# Side-chain swaps in a nanobody against early nodulin-like protein 9

The target was the phytocyanin domain of early nodulin-like protein 9 from Arabidopsis thaliana. Its site was a largely hydrophobic patch of strands and loops, bordered by helices with polar and charged side chains.

Target sequence: REFTVGGATGWTVPSGSQVYSQWAEQSRFQIGDSLLFVYQSNQDSVLQVTRDAYDSCNTDSPTAKFADGKTSVTLNHSGPYYFISGNKDNCKKNEKLVVIVMA

Starting nanobody (VHH): DVQLVESGGGLVQPGGSLRLSCAASGRTSNIAAMGWFRQAPGKEREFIGAISVSYGRTYYALSEKGRFTISRDNSKNTLYLQMNSLRPEDTAVYYCAALDERSGGLLALQYWGQGTLVTVSS

The predicted pose of the binder on its target:
Amino acid sequence: REFTVGGATGWTVPSGSQVYSQWAEQSRFQIGDSLLFVYQSNQDSVLQVTRDAYDSCNTDSPTAKFADGKTSVTLNHSGPYYFISGNKDNCKKNEKLVVIVMA
Amino acid sequence: DVQLVESGGGLVQPGGSLRLSCAASGRTSNIAAMGWFRQAPGKEREFIGAISVSYGRTYYALSEKGRFTISRDNSKNTLYLQMNSLRPEDTAVYYCAALDERSGGLLALQYWGQGTLVTVSS
Repeated sequence: REFTVGGATGWTVPSGSQVYSQWAEQSRFQIGDSLLFVYQSNQDSVLQVTRDAYDSCNTDSPTAKFADGKTSVTLNHSGPYYFISGNKDNCKKNEKLVVIVMA
Repeated sequence: DVQLVESGGGLVQPGGSLRLSCAASGRTSNIAAMGWFRQAPGKEREFIGAISVSYGRTYYALSEKGRFTISRDNSKNTLYLQMNSLRPEDTAVYYCAALDERSGGLLALQYWGQGTLVTVSS
């Protein structure tokens, strides 16, 4: 199944600190599901990162980087998945997401 | 490594309640999430729900909302499953699982308990 991150508002600086965490809590993510990030490619990006980089908004060494404006990430394995905006200030304003896949 | 031990299973009448516990020990500092699964005889293992350790967020299978509650005692490294309004269909072996922070790469690190039997019968 494909989930549009943030629903209709997409991937952007959210209105509150818990917007993306609450979005993630409302869904069950399974191996093989996909996350769809929708944003303007010239104004934003998606970084997949470690937990430490997620917590500190460190954009220097992502495990993957996407800037195509419509990013689909497939959840191929169980695990925590951490995503932040490639713009450090956006990440500090809570443009960040944690997804947990148990199975 | 991490060891998980479930307890609290047993025989309960329909409509009853049980609280399952899962104690985690060993190298628990690398646990990213803990969760509950169950497996009824002849069925595939079914996800119930999970909690993120660092952020305290809970995630439930849609079919189990309202009857089951997941919580965790951080000071004891213990995960709980509160089950209410039990039905005969809830009869299963209930398993605790934990995700390592390193899961999600080429090597998924996931730990499982041995399970605790819950029987719902008159």

Numbering runs sequentially along each chain and follows no antibody scheme. Target P80, V98, I100 and M102 formed the hydrophobic patch, with S21, E25, R51 and D55 around it. Each variant was made from the best design so far, called the reference, and compared with it. All structures and effects here were predicted, and none came from measurement.

## 1. A33->Y

In the starting binder, A33 of CDR1 rested against target I100. With tyrosine there, computed binding went down sharply, and the swap was dropped. The variant could not be placed reliably on the target, perhaps because the ring was too large for the space.

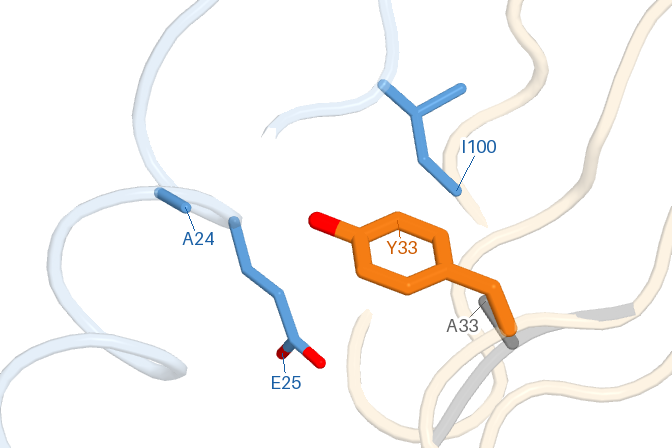
A33->Y near target A24, E25 and I100, with the old binder laid onto the new pose (old side chain gray, new one orange, target residues blue). Here and below, any dashes link polar atoms that lie close in one sampled model; the discussion ignores those that don't recur across predictions.

## 2. Q110->F

Binder Q110, in CDR3, hydrogen-bonded to target S78 and the backbone of M102. Predicted affinity held level, so glutamine stayed. The phenylalanine gave up those bonds and packed against target M102, while binder A32, Y59 and L99 lost contact with target P80, I100 and M102, respectively. The new packing, with a backbone bond gained between binder G104 and target R51, may have offset the losses.

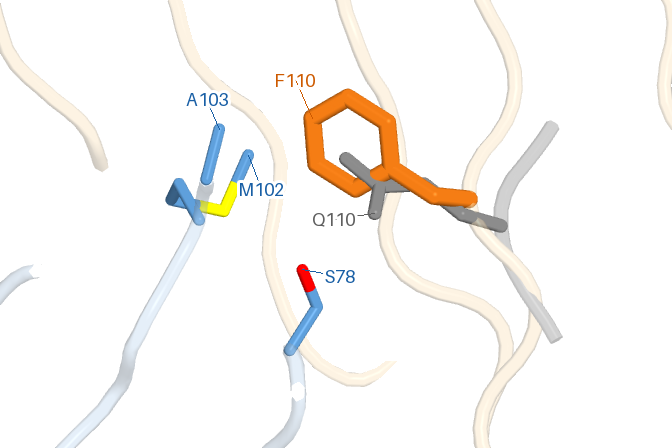
Q110->F beside target S78, M102 and A103.

## 3. S103->G

S103 in the binder's CDR3 only grazed target S78, G79 and P80. Removing its side chain left computed binding about the same, and the reference stood. The glycine brushed target T50, which binder L106 now also met, and binder A32 lost target P80. The serine had probably contributed little.

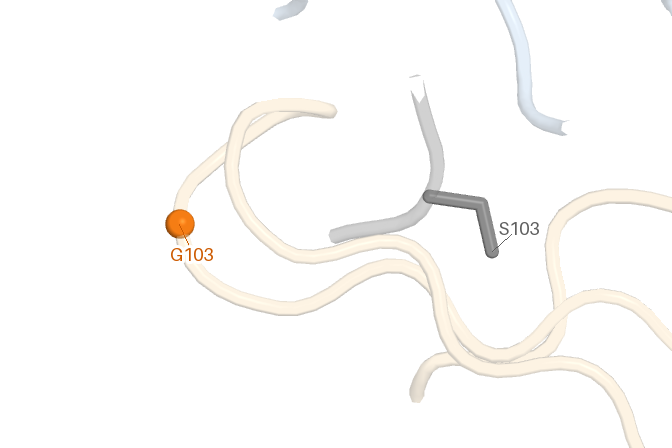
S103->G, with the old binder laid onto the new pose and no target residue near enough to draw.

## 4. Q110->Y

This swap replaced the binder glutamine that bonded to target S78 and the M102 backbone. Predicted affinity fell, and the variant was set aside. No dependable pose emerged to explain why. Since phenylalanine had been tolerated, the added hydroxyl, which is costly to bury without a partner, was a likelier cause than the ring.

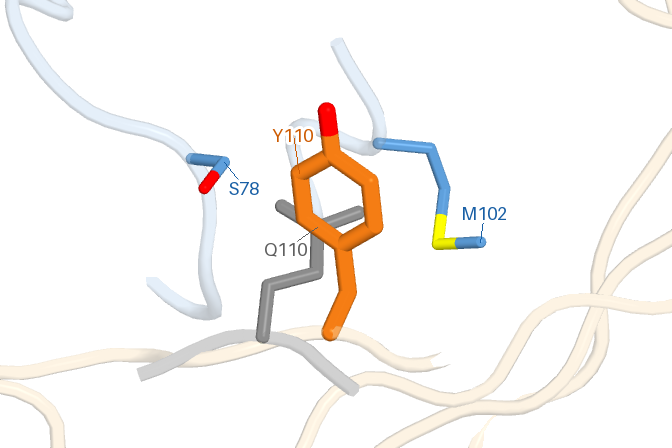
Q110->Y beside target S78 and M102.

## 5. S52->L

Binder S52, in CDR2, made only a glancing contact with target I100. Computed binding went up with leucine, and this variant became the reference.

L52 lay against target V98 and I100, and covering these nonpolar side chains with an aliphatic one probably supplied the gain. Elsewhere, binder Q110 gained packing with target M102 and a bond to the A103 backbone. Binder F47 and A50 lost touch with target M102, and binder R57 lost its salt bridge to target E25.

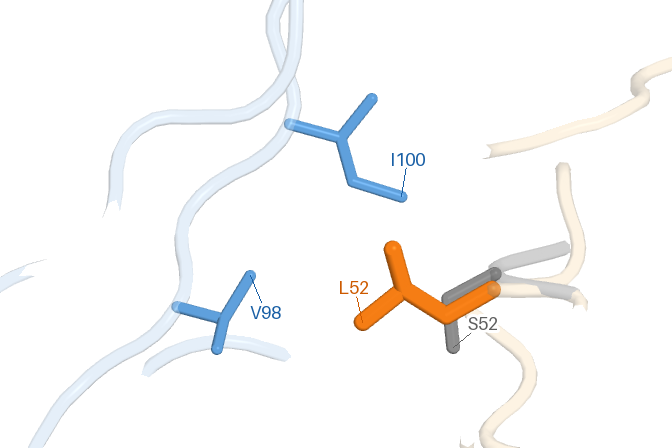
S52->L with target V98 and I100.

## 6. A33->I

The binder's A33 touched target I100 before this swap. Predicted affinity scarcely moved, and alanine was retained. Isoleucine reached target G79, P80, I100 and M102, but binder L99, E101 and Q110 lost their respective packing on G79, P80 and M102. It seemed to take over surface that its neighbours had already covered, so a better-connected side chain did not make a better interface.

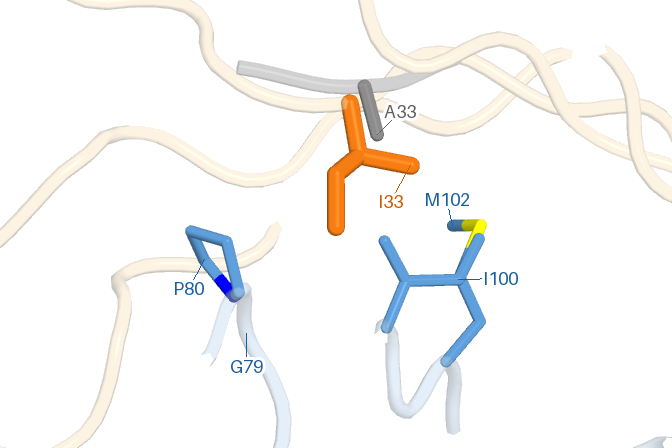
A33->I among target G79, P80, I100 and M102.

## 7. L52->K

Lysine replaced the binder leucine that sat on target V98 and I100. The result was a steep fall in predicted affinity, so leucine remained. The variant had no trustworthy pose. A likely reason was the cost of stripping water from a charged group on a hydrophobic surface.

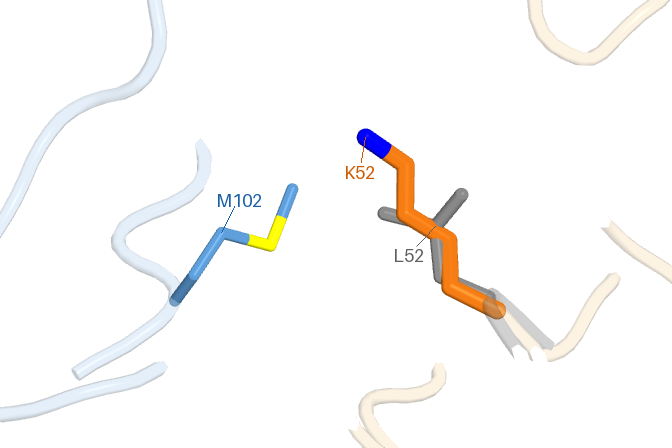
L52->K with target M102, the old binder laid onto the new pose.

## 8. S54->G

In CDR2, binder S54 formed a hydrogen bond with target R51. Computed binding was essentially unchanged by glycine, which was not adopted. G54 hardly reached R51, but that arginine gained a bond to the backbone of binder V53 and packing from binder Y55. These neighbours may have made up for the missing hydroxyl.

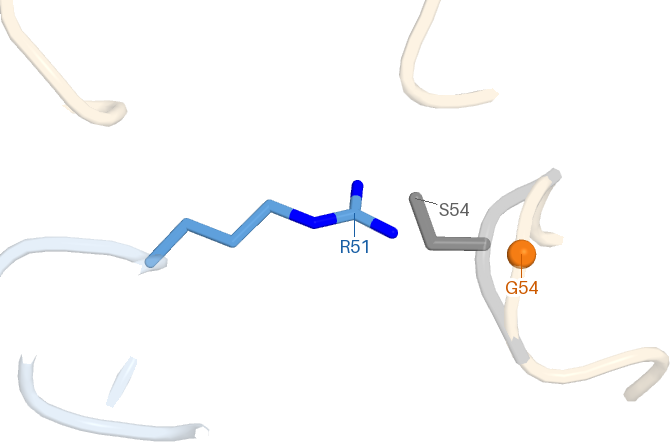
S54->G next to target R51.

## 9. L52->F

Here the binder's L52, in contact with target V98 and I100, became aromatic. Computed binding went far down, and the reference kept its leucine. The complex could not be modelled with confidence. Hydrophobicity alone was apparently not enough, and the larger, rigid ring may not have fitted where leucine did.

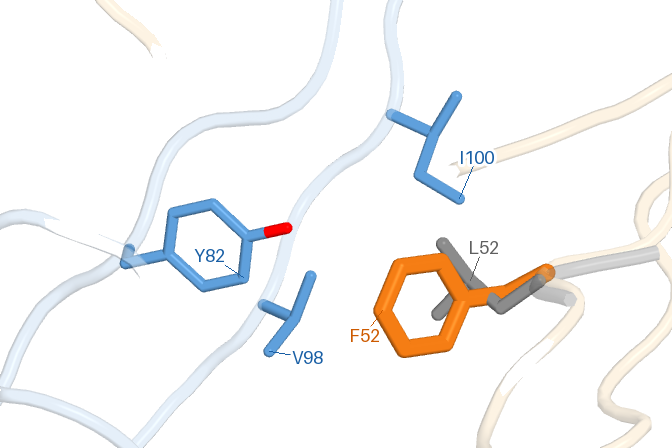
L52->F near target Y82, V98 and I100.

## 10. S54->D

This swap put a negative charge in place of binder S54, a hydrogen-bond partner of target R51. There was no real change in predicted affinity, and serine stayed. D54 formed a salt bridge with R51, and binder Q110 regained its bond to target S78. The bridge may have earned little more than the cost of partly desolvating the charges.

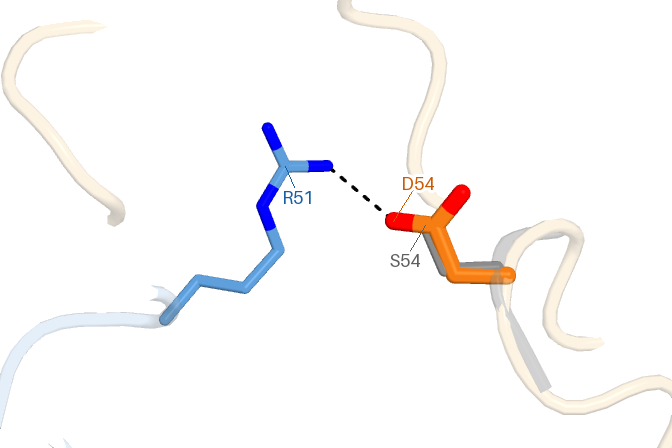
S54->D next to target R51.

## 11. L106->S

Binder L106, in CDR3, leaned on target T63. With serine, computed binding stayed about level, and the swap was not kept. S106 had no lasting contact with the target, while binder F47 and A50 returned to target M102 and binder Q110 left it. The T63 contact appeared dispensable, or else these shifts compensated for it.

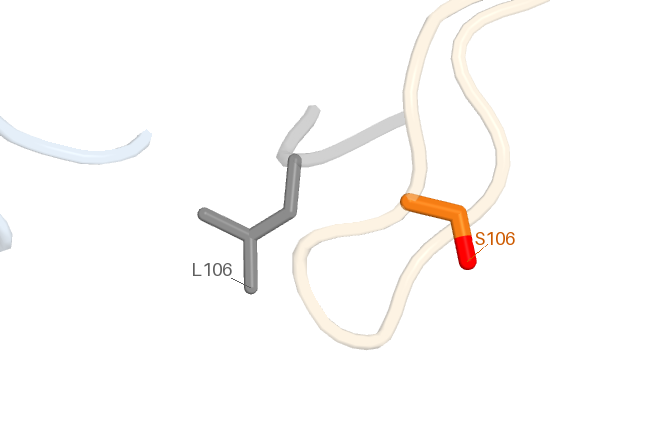
L106->S, with the old binder laid onto the new pose and no target residue within drawing range.

## 12. Q110->E

In the reference, binder Q110 lay against target M102 and bonded to the backbone of A103. Glutamate made little difference to predicted affinity and was not carried forward. E110 kept the A103 bond, added one to target S78 and packed against both residues. Binder R57 recovered its salt bridge with target E25, but binder E101 lost its bridge with target R51, suggesting a roughly even trade.

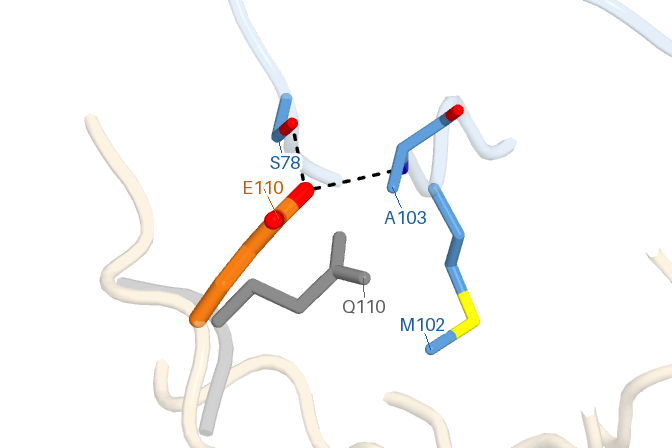
Q110->E with target S78, M102 and A103.

## 13. R57->Q

Binder R57, in CDR2, touched target S21 in the reference. Predicted affinity rose with glutamine, and the variant, which also carried L52, became the reference.

Q57 packed against target S21 and E25 and hydrogen-bonded to the backbone of V98. Nearby, the backbone of binder T58 bonded to target E25, while binder Y55 and Y59 reached target Y82 and F29, respectively. The arginine had already lost its salt bridge, and a shorter, neutral side chain plausibly let CDR2 settle closer.

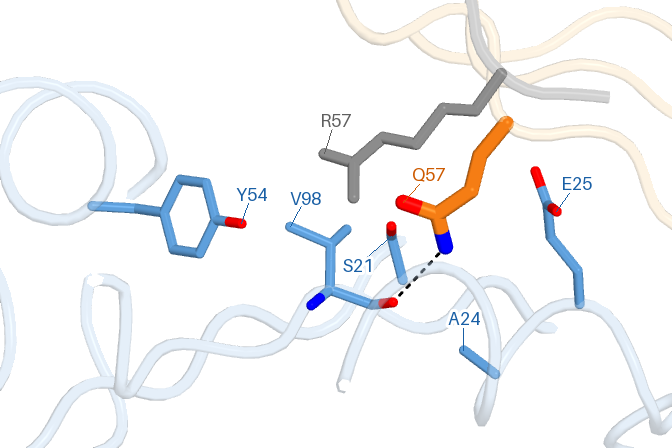
R57->Q among target S21, A24, E25, Y54 and V98.

## 14. L109->E

L109 in the binder's CDR3 had no persistent contact with the target. Computed binding went up slightly, enough to make this variant the reference. E109 did not engage the target steadily either, so the contacts did not explain the gain.

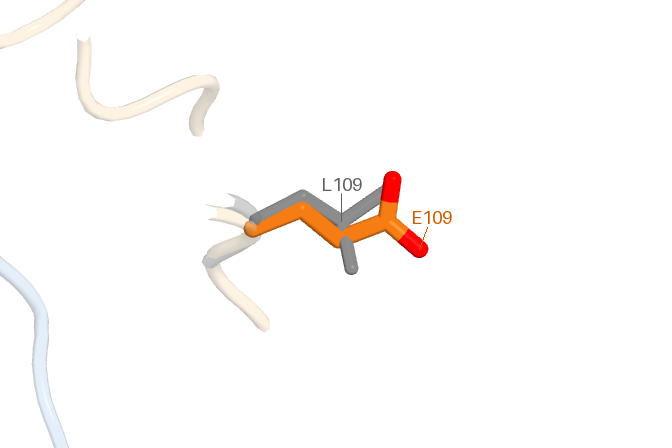
L109->E, with no target residue close enough to draw.

## The best design and what the predictions favored

The best design carried S52->L, R57->Q and L109->E. Its predicted affinity was far above that of the start, and its interface was modelled with moderate confidence.

Final sequence: DVQLVESGGGLVQPGGSLRLSCAASGRTSNIAAMGWFRQAPGKEREFIGAILVSYGQTYYALSEKGRFTISRDNSKNTLYLQMNSLRPEDTAVYYCAALDERSGGLLAEQYWGQGTLVTVSS

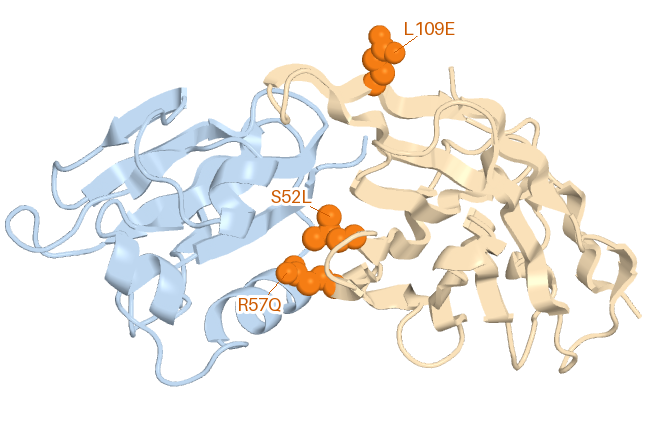
The whole final complex, with the target pale blue, the binder pale orange and side chains that differ from the start as orange spheres.

The predictions favored covering the target's hydrophobic patch with side chains of fitting size. Binder position 52 did best with leucine over target V98 and I100, and alanine sufficed at 33, although isoleucine was tolerated. Binder A32, F37, Y55, Y59 and L99 also covered the patch, and E101 paired with target R51, but these positions were never varied.

At the polar border, neutral glutamine was favored over arginine at binder 57. It still lay against target S21 and E25 in the final model, though its bond to the V98 backbone did not persist. Glutamate at binder 109 was slightly favored for unclear reasons. Binder 54, 103 and 106 accepted the swaps tried without benefit, as did 110 with phenylalanine or glutamate.

The choices to avoid, by these predictions, were tyrosine at binder 110 and, above all, tyrosine at 33 and lysine or phenylalanine at 52, where bulky rings or a charge would face the hydrophobic patch.